Biochemist: How does a nanobody grip a helical surface that mixes greasy side chains with acids and bases, where any charge it buries needs a partner? The target is a DUF3310 domain-containing protein from Lachnospiraceae.

Target: MKEIRPDHYKQTSLECFSVMKLFLGKRGFVAFCMGNVFKYLWRHEAKNGQEDVDKAGTYLMQLNDMKKHGELAKSDERKLESLMELYRKESEKYAQS

Starting nanobody: QVQLVESGGGLVQAGGSLRLSCAASGFTVRHHGMYWYRQAPGKEREWVAAIFGNKGSTEYADSVKGRFTISRDNAKNTVYLQMNSLKPEDTAVYYCYVLLSPEYWGQGTQVTVSA

In silico complex, binder last:
Amino acid sequence: MKEIRPDHYKQTSLECFSVMKLFLGKRGFVAFCMGNVFKYLWRHEAKNGQEDVDKAGTYLMQLNDMKKHGELAKSDERKLESLMELYRKESEKYAQS
Amino acid sequence: QVQLVESGGGLVQAGGSLRLSCAASGFTVRHHGMYWYRQAPGKEREWVAAIFGNKGSTEYADSVKGRFTISRDNAKNTVYLQMNSLKPEDTAVYYCYVLLSPEYWGQGTQVTVSA
């Protein structure tokens, strides 16, 4: 396994996910994604606003993809449905300009 | 209802440029993260670029950094992908995407880069 160099490690959501999924395994990656959805949706009004909600979306996209490939347990599918609804509601706070 | 319509694909020689457009309706592009993906024949769909937040922060896959630019025109409710220094490896169907719960994909636009 190729070692990841610390000086090139950045907070990147989209391209890093395949490496994280391989490293953490499926169950670990699901927990990681759900935790980040909660983090970003919890903090967006106190932190980065719409960008945080959009970042939560990137983790939801990963979970959606796993669902489409049959890689989520049924209990996690139900949790995903709830998080998608919360995401939709929080996104609406930015829908008026 | 929500719709994404891509355009601007075509045949171009290596080293050339194309600009893709994604015209959106049913939602406002400025209020959501917007994404470009691509799918080459026989391969999985892969992420290319994203634009986030009302400031328009951008991110790119390593394979396109410095060559592709995602942007948007909020008045036209349209997202763009400017593709420069095109390579045969960029040949793919390009898709626009948004997650509104549920997700929405455009129908795609073909980009073909000849040697």
């Amino acid at each position: 396994m190729k070692e990841i160099r610390p000086d090139h490690y950045k907070q990147t959501s989209l391209e890093c996910f395949s490496v994280m999924k391989l490293f953490l395994g499926k169950r670990g990656f699901v927990a990681f994604c759900m935790g980040n959805v909660f983090k970003y949706l919890w903090r967006h009004e106190a932190k980065n606003g719409q960008e945080d909600v959009d970042k939560a979306g990137t983790y939801l996209m990963q979970l959606n993809d796993m669902k489409k490939h049959g890689e989520l347990a049924k209990s996690d599918e139900r949790k995903l449905e709830s998080l998608m609804e919360l995401y939709r509601k929080e996104s609406e706070k930015y829908a008026q300009s | 209802q929500v719709q994404l319509v891509e355009s601007g694909g075509g045949l171009v020689q290596a080293g050339g440029s194309l600009r893709l457009s994604c015209a959106a309706s049913g939602f406002t592009v400025r209020h959501h993260g917007m994404y470009w993906y691509r799918q080459a024949p026989g391969k999985e769909r892969e992420w290319v670029a994203a634009i986030f937040g009302n400031k328009g922060s951008t991110e790119y896959a390593d394979s396109v950094k410095g060559r592709f630019t995602i942007s948007r025109d909020n008045a036209k409710n349209t997202v763009y992908l400017q593709m420069n220094s095109l390579k045969p490896e960029d040949t793919a169907v390009y898709y626009c995407y948004v997650l509104l719960s549920p997700e929405y994909w455009g129908q795609g636009t073909q980009v073909t880069v000849s040697a």

Structural biologist: It has to match both shape and charge. The structures and binding effects here are all computed, never measured. Numbering runs sequentially along each chain, without an antibody scheme. Every replacement is in the binder, and each round is compared with the baseline, the best design so far.

Biochemist: Do Phe52 to Leu and Gly53 to Val, in CDR2, leave binding better or worse?

Structural biologist: Far worse, by prediction. Phe52 lies against target Asp54, Lys55 and Thr58, and the Gly53 backbone hydrogen-bonds to Asp54. The variant finds no convincing pose, and either replacement could be responsible.

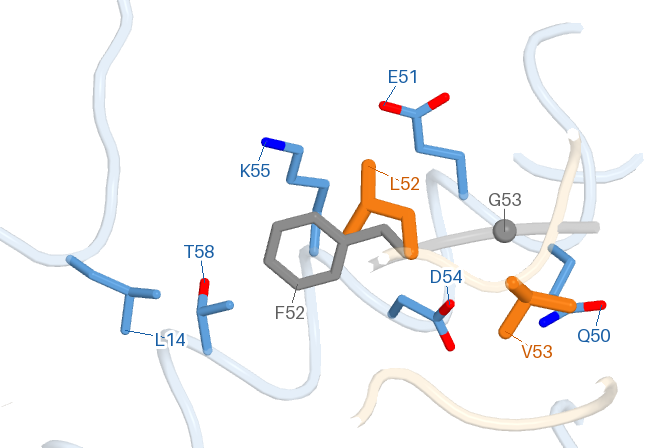
Phe52 to Leu and Gly53 to Val on the baseline pose near target Asp54, Lys55 and Thr58, with old side chains gray, new ones orange and target residues blue. Throughout, dashed lines are the polar contacts of just the one model drawn; the text counts only contacts that most of the models share.

Biochemist: With Phe52 to Tyr and Asn54 to Ser, should it keep, gain or lose binding?

Structural biologist: It is expected to gain, and becomes the baseline. Tyr52 keeps the ring's contacts, Ser54 only grazes target Gln50, as Asn54 does, and binder Glu59 loses its salt bridge to target Lys55. These contacts don't explain the gain.

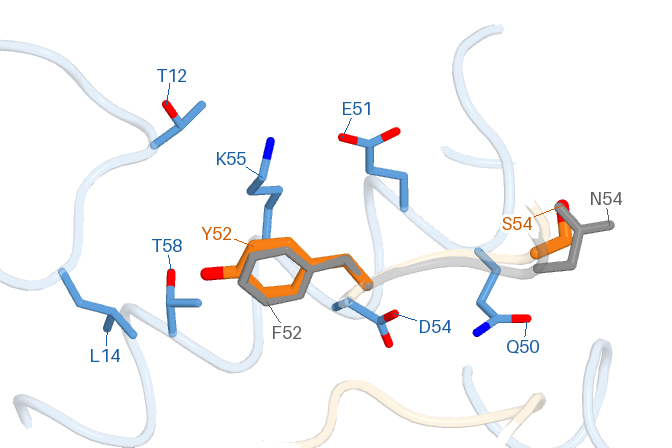
Phe52 to Tyr and Asn54 to Ser near target Gln50, Asp54, Lys55 and Thr58.

Biochemist: Evaluate Gly33 to Tyr in CDR1 with Ser101 to Asp in CDR3.

Structural biologist: Predicted affinity falls sharply. The Gly33 backbone bonds to target Asp54, while Ser101 touches target Met84 and Arg88. No reliable pose remains; a ring may not fit where glycine sits, but neither replacement is isolated.

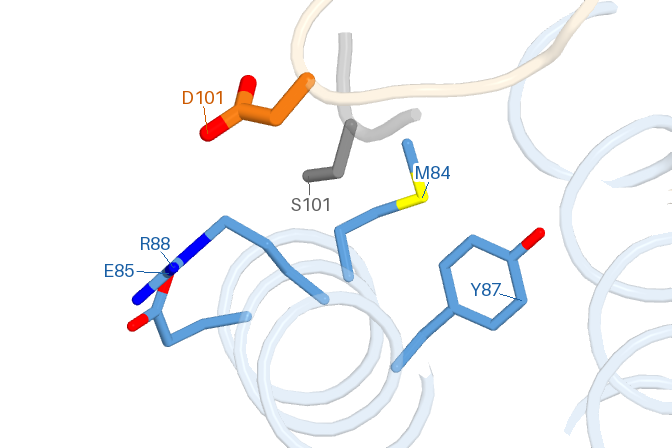
Ser101 to Asp on the baseline pose near target Met84 and Arg88.

Biochemist: Is it a worse binder after Tyr35 to Leu, in CDR1, and Gly53 to Ser?

Structural biologist: Yes, much worse in the model. Tyr35 spans target Leu14, Thr58 and Met61; leucine reaches only Leu14. Ser53 adds a hydrogen bond to target Asp54, but the pose shifts and contacts with target Tyr87 and Tyr94 are lost.

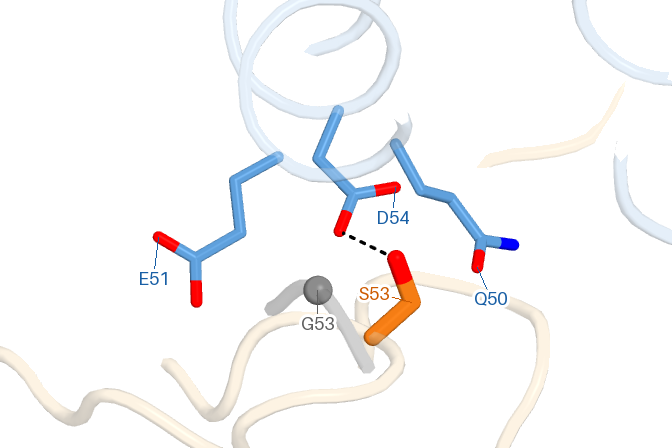
Gly53 to Ser near target Gln50, Glu51 and Asp54.

Biochemist: I need something at least as good as the baseline. Does Ser101 to Ala clear that bar?

Structural biologist: Yes, it is predicted to surpass it, and we carry it forward. Alanine gives up serine's hydrogen bond to the target Met84 backbone but still rests against Met84 and Arg88. Perhaps that bond doesn't repay stripping water from a hydroxyl.

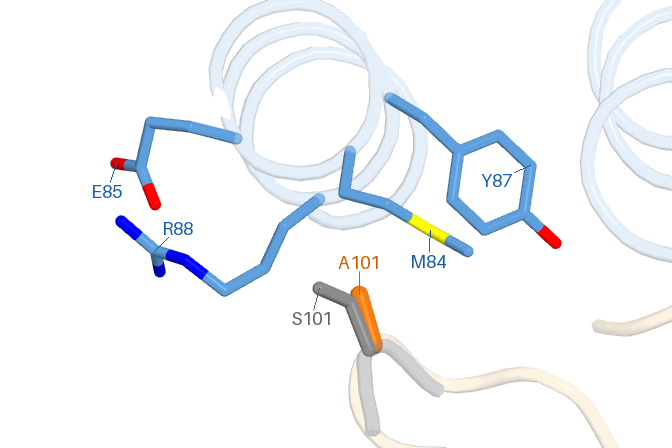
Ser101 to Ala near target Met84 and Arg88.

Biochemist: Does Leu100 to Asp, in CDR3, help or hurt?

Structural biologist: It hurts predicted binding badly. Leu100 only brushes target Arg88, aspartate makes no lasting contact, and binder His31 loses hold of target Tyr94. The leucine may support the loops' shape, an indirect role.

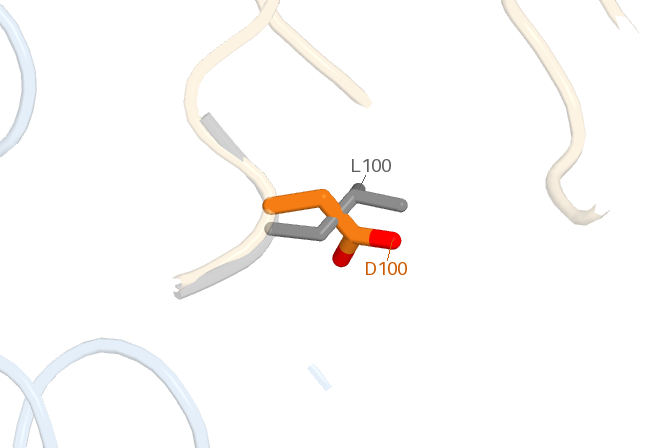
Leu100 to Asp, with no target residue close enough to draw.

Biochemist: What is expected of Gly53 to Asp with Leu99 to Pro?

Structural biologist: A large loss, with no credible pose. Leu99, in CDR3, nestles among target Gly57, Met61, Met84 and Tyr87, and its backbone bonds to Tyr87. Proline lacks an amide hydrogen, and Asp53 would face target Asp54, so both are suspects.

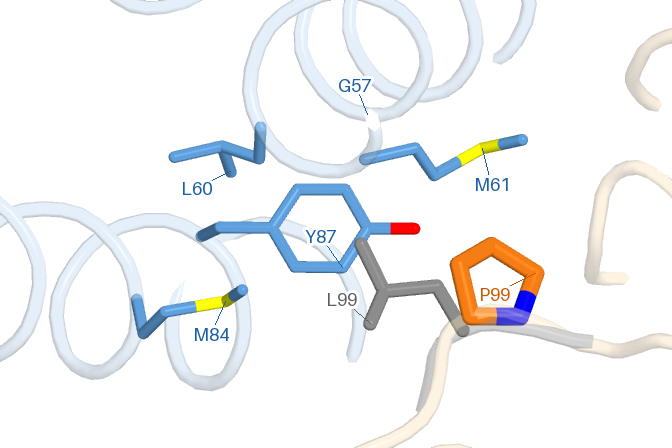
Leu99 to Pro on the baseline pose near target Met61, Met84 and Tyr87.

Biochemist: How does Arg30 to Lys, in CDR1, affect affinity?

Structural biologist: There is no discernible predicted effect, so Arg30 stays. Both residues bond to target Gln50 through the backbone, which probably makes the choice of base unimportant.

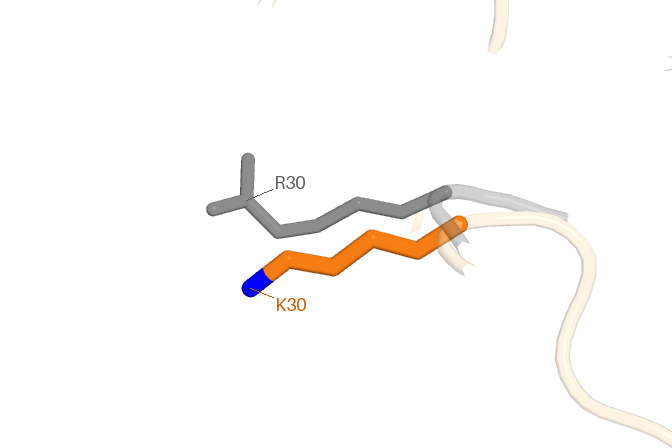
Arg30 to Lys, with no target residue near enough to draw.

Biochemist: Is binding worse after Gly33 to Glu?

Structural biologist: Yes, far worse by prediction, and no dependable pose emerges. Glycine brings its backbone right up to target Asp54. Glutamate presumably adds bulk where there is no room, and sets acid against acid.

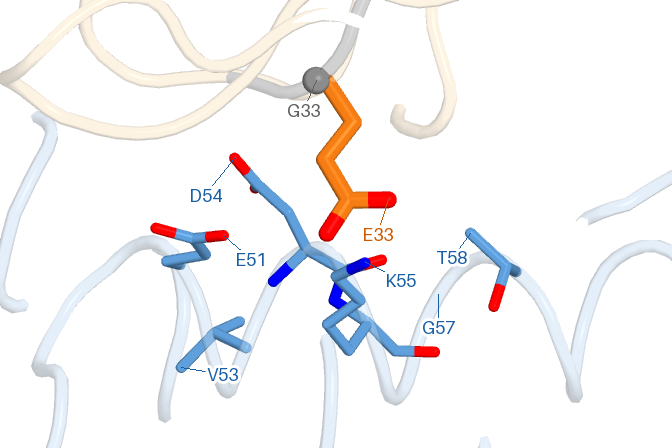
Gly33 to Glu on the baseline pose near target Asp54, Gly57 and Thr58.

Biochemist: Does Tyr35 to Val with Tyr97 to Glu, in CDR3, at least match the baseline?

Structural biologist: No, it is predicted to fall far short. Both rings lean on target Met61, and the variant has no settled pose. Removing them together probably uncovers that hydrophobic patch.

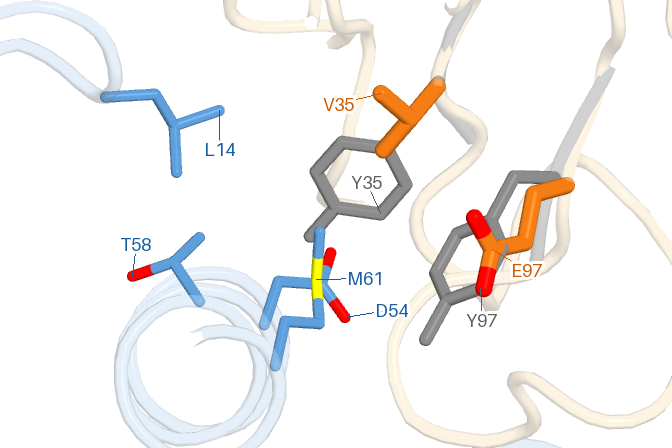
Tyr35 to Val and Tyr97 to Glu on the baseline pose near target Leu14, Thr58 and Met61.

Biochemist: Better or worse with His32 to Gln and Gly33 to Ala?

Structural biologist: Much worse, as computed, with no trustworthy pose. His32, in CDR1, only skims target Gln50, Asp54 and Ala95. Even a methyl at 33 may spoil the backbone bond to Asp54, though the histidine could matter too.

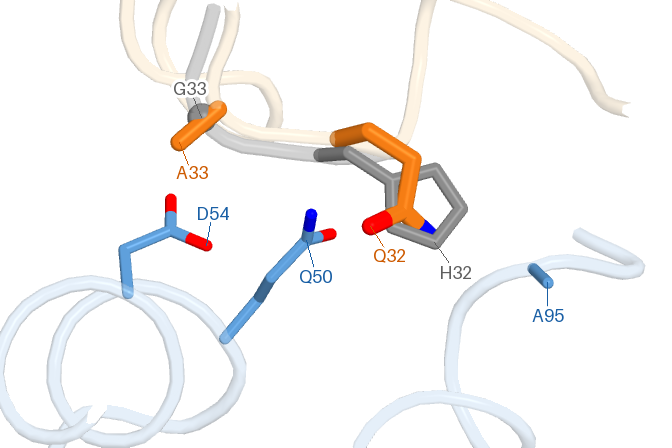
His32 to Gln and Gly33 to Ala near target Gln50, Asp54 and Ala95.

Biochemist: Would Tyr97 to Arg with Glu103 to Asp, both in CDR3, keep, gain or lose binding?

Structural biologist: A gain is expected, and both enter the baseline. Arg97 keeps tyrosine's contact with target Met61, bonds to its backbone and forms a salt bridge with target Asp65. Asp103 still bonds to target Asn64, but loses the bridge to target Lys68 and sits near Asp65. Binder Tyr35 gains a bond to the target Asp54 backbone, while binder Tyr37 leaves Met61. Arginine's greasy stem and charged tip seem well suited here, but the pair shares the credit.

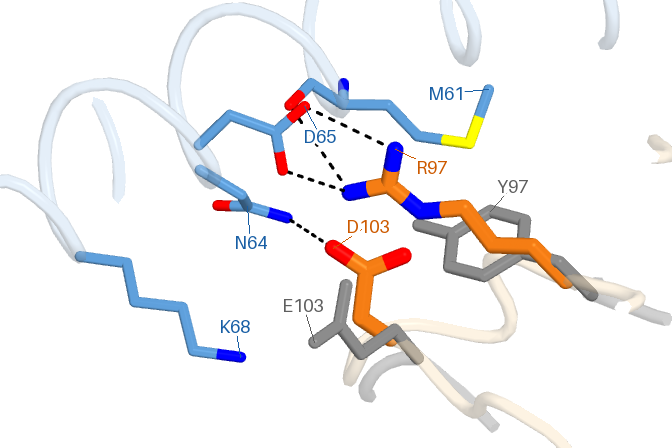
Tyr97 to Arg and Glu103 to Asp near target Met61, Asn64, Asp65 and Lys68.

Biochemist: Assess Tyr52 to Glu with Ser54 to Gln.

Structural biologist: Predicted affinity is about unchanged, and neither is kept. Glu52 trades some ring packing for a salt bridge with target Lys55, though it lies near target Glu51. Gln54 settles against target Gln50. Gains and losses may cancel.

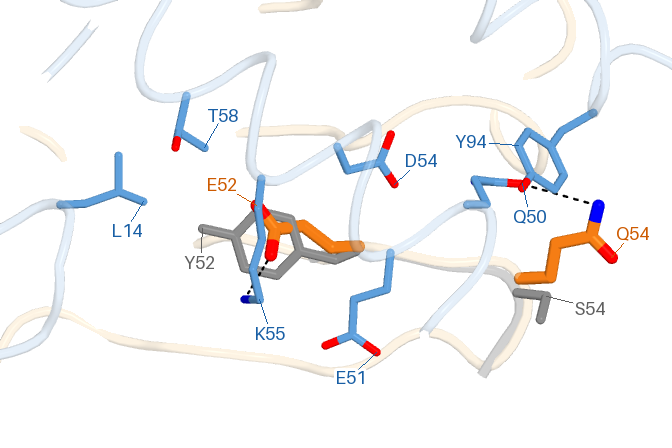
Tyr52 to Glu and Ser54 to Gln near target Gln50, Glu51 and Lys55.

Biochemist: Is it worse after Pro102 to Glu, in CDR3?

Structural biologist: No, modelled binding is about the same, and the baseline stands. Either residue hardly reaches target Met84, suggesting a peripheral position, although binder Ala101 loses its Met84 contact.

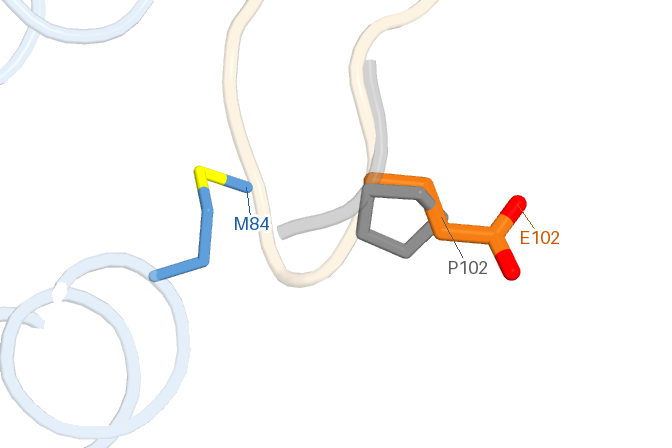
Pro102 to Glu near target Met84.

Biochemist: Does Gly33 to Arg with Tyr52 to Glu meet the bar?

Structural biologist: No, it misses widely in the prediction, without a convincing pose. Glu52 is tolerated alongside Gln54, so suspicion falls on Arg33. Its charge complements target Asp54, which suggests that space is the problem.

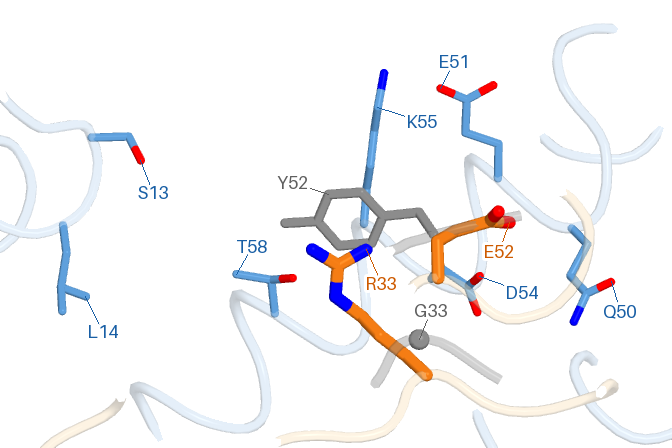
Gly33 to Arg and Tyr52 to Glu near target Glu51, Asp54 and Lys55.

Biochemist: Do His31 to Lys, in CDR1, and Pro102 to Glu improve or weaken binding?

Structural biologist: Neither; predicted binding is about equal, so we keep the baseline. Lys31 retains histidine's backbone bond to target Gln50 and contact with Ala95, but loses Tyr94. Glu102 now pairs with target Arg88, while binder Ala101 again leaves Met84.

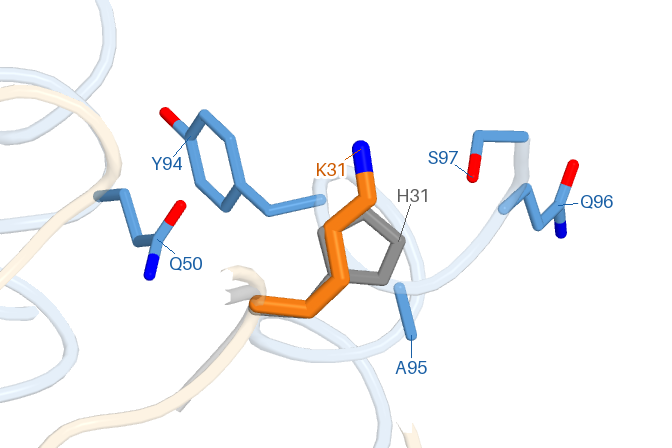
His31 to Lys near target Gln50, Tyr94 and Ala95.

Biochemist: What should I expect from Tyr52 to Glu with Arg97 to Phe?

Structural biologist: A heavy predicted loss, and no reliable pose. Phenylalanine cannot make arginine's bonds to target Asp65 and the Met61 backbone. Yet tyrosine serves at 97 in earlier baselines, so losing the ring at 52 may contribute.

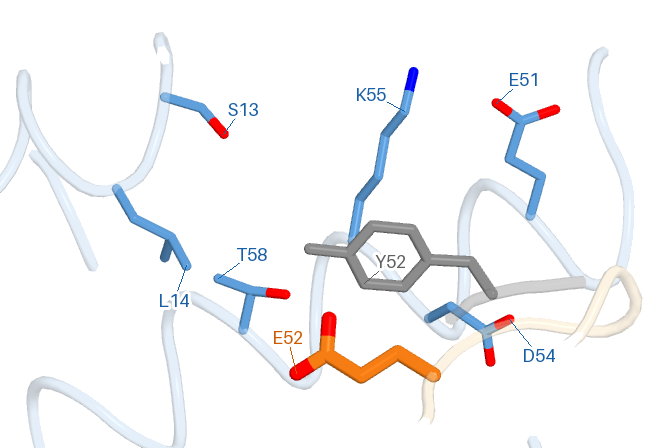
Tyr52 to Glu near target Glu51, Asp54, Lys55 and Thr58.

Biochemist: Evaluate Gly53 to Leu.

Structural biologist: Computed affinity drops steeply. Leu53 keeps the backbone bond to target Asp54 and presses on target Gln50, but binder Arg30 and His31 both lose their bonds to Gln50. The added bulk seems to displace CDR1's grip.

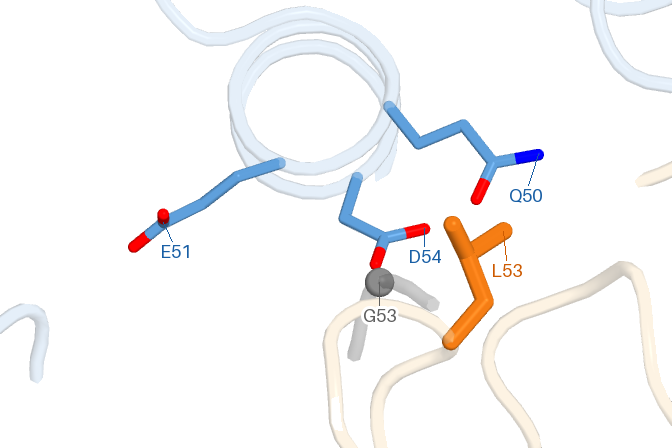
Gly53 to Leu near target Gln50, Glu51 and Asp54.

Biochemist: Is it a worse binder after Tyr52 to Lys?

Structural biologist: Yes, far worse by prediction, with no stable pose. Lysine gives up the ring's packing on target Asp54, Lys55 and Thr58 and, unlike glutamate, would probably repel Lys55.

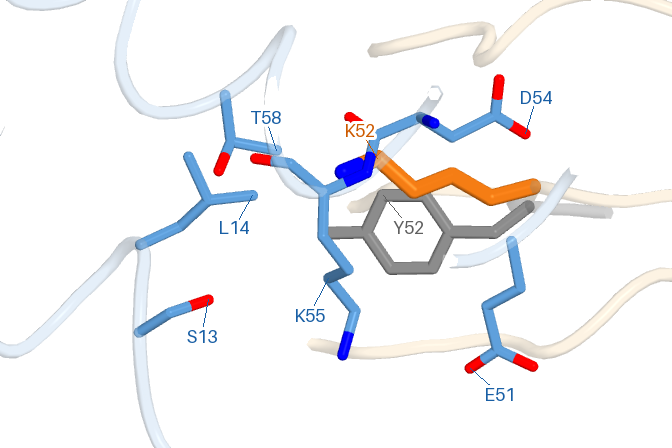
Tyr52 to Lys on the baseline pose near target Asp54, Lys55 and Thr58.

Biochemist: Which design is best overall?

Structural biologist: The one carrying Phe52 to Tyr, Asn54 to Ser, Tyr97 to Arg, Ser101 to Ala and Glu103 to Asp. It is predicted to bind far better than the start, with a confidently modelled interface.

Final nanobody: QVQLVESGGGLVQAGGSLRLSCAASGFTVRHHGMYWYRQAPGKEREWVAAIYGSKGSTEYADSVKGRFTISRDNAKNTVYLQMNSLKPEDTAVYYCRVLLAPDYWGQGTQVTVSA

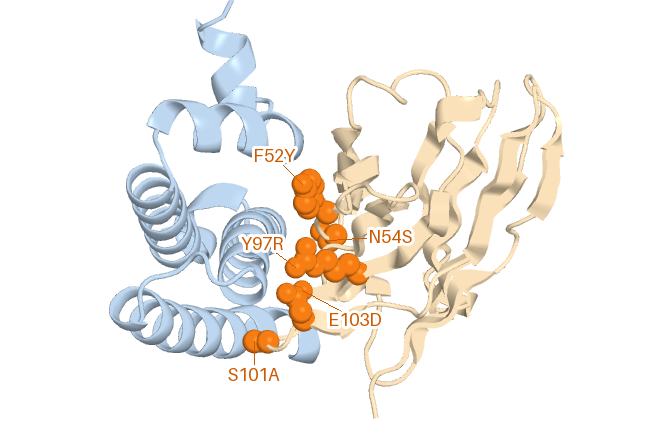
The final complex, target pale blue and binder pale orange, with side chains that differ from the start as orange spheres.

Biochemist: So what does this target want?

Structural biologist: The predictions favor glycine at binder positions 33 and 53, whose backbones meet target Asp54. They favor Tyr35 and Leu99 covering the hydrophobic surface around target Met61, with Leu100 retained and a small nonpolar residue at 101. Arg97, introduced with Asp103, links Met61 to target Asp65. Position 52 suits an aromatic ring, though glutamate passes alongside Gln54. Positions 30, 31 and 102 tolerate the replacements tried. Avoid side chains on either glycine, lysine at 52, aspartate at 100 and shrinking Tyr35, and don't assume that an extra hydrogen bond or salt bridge means better predicted binding.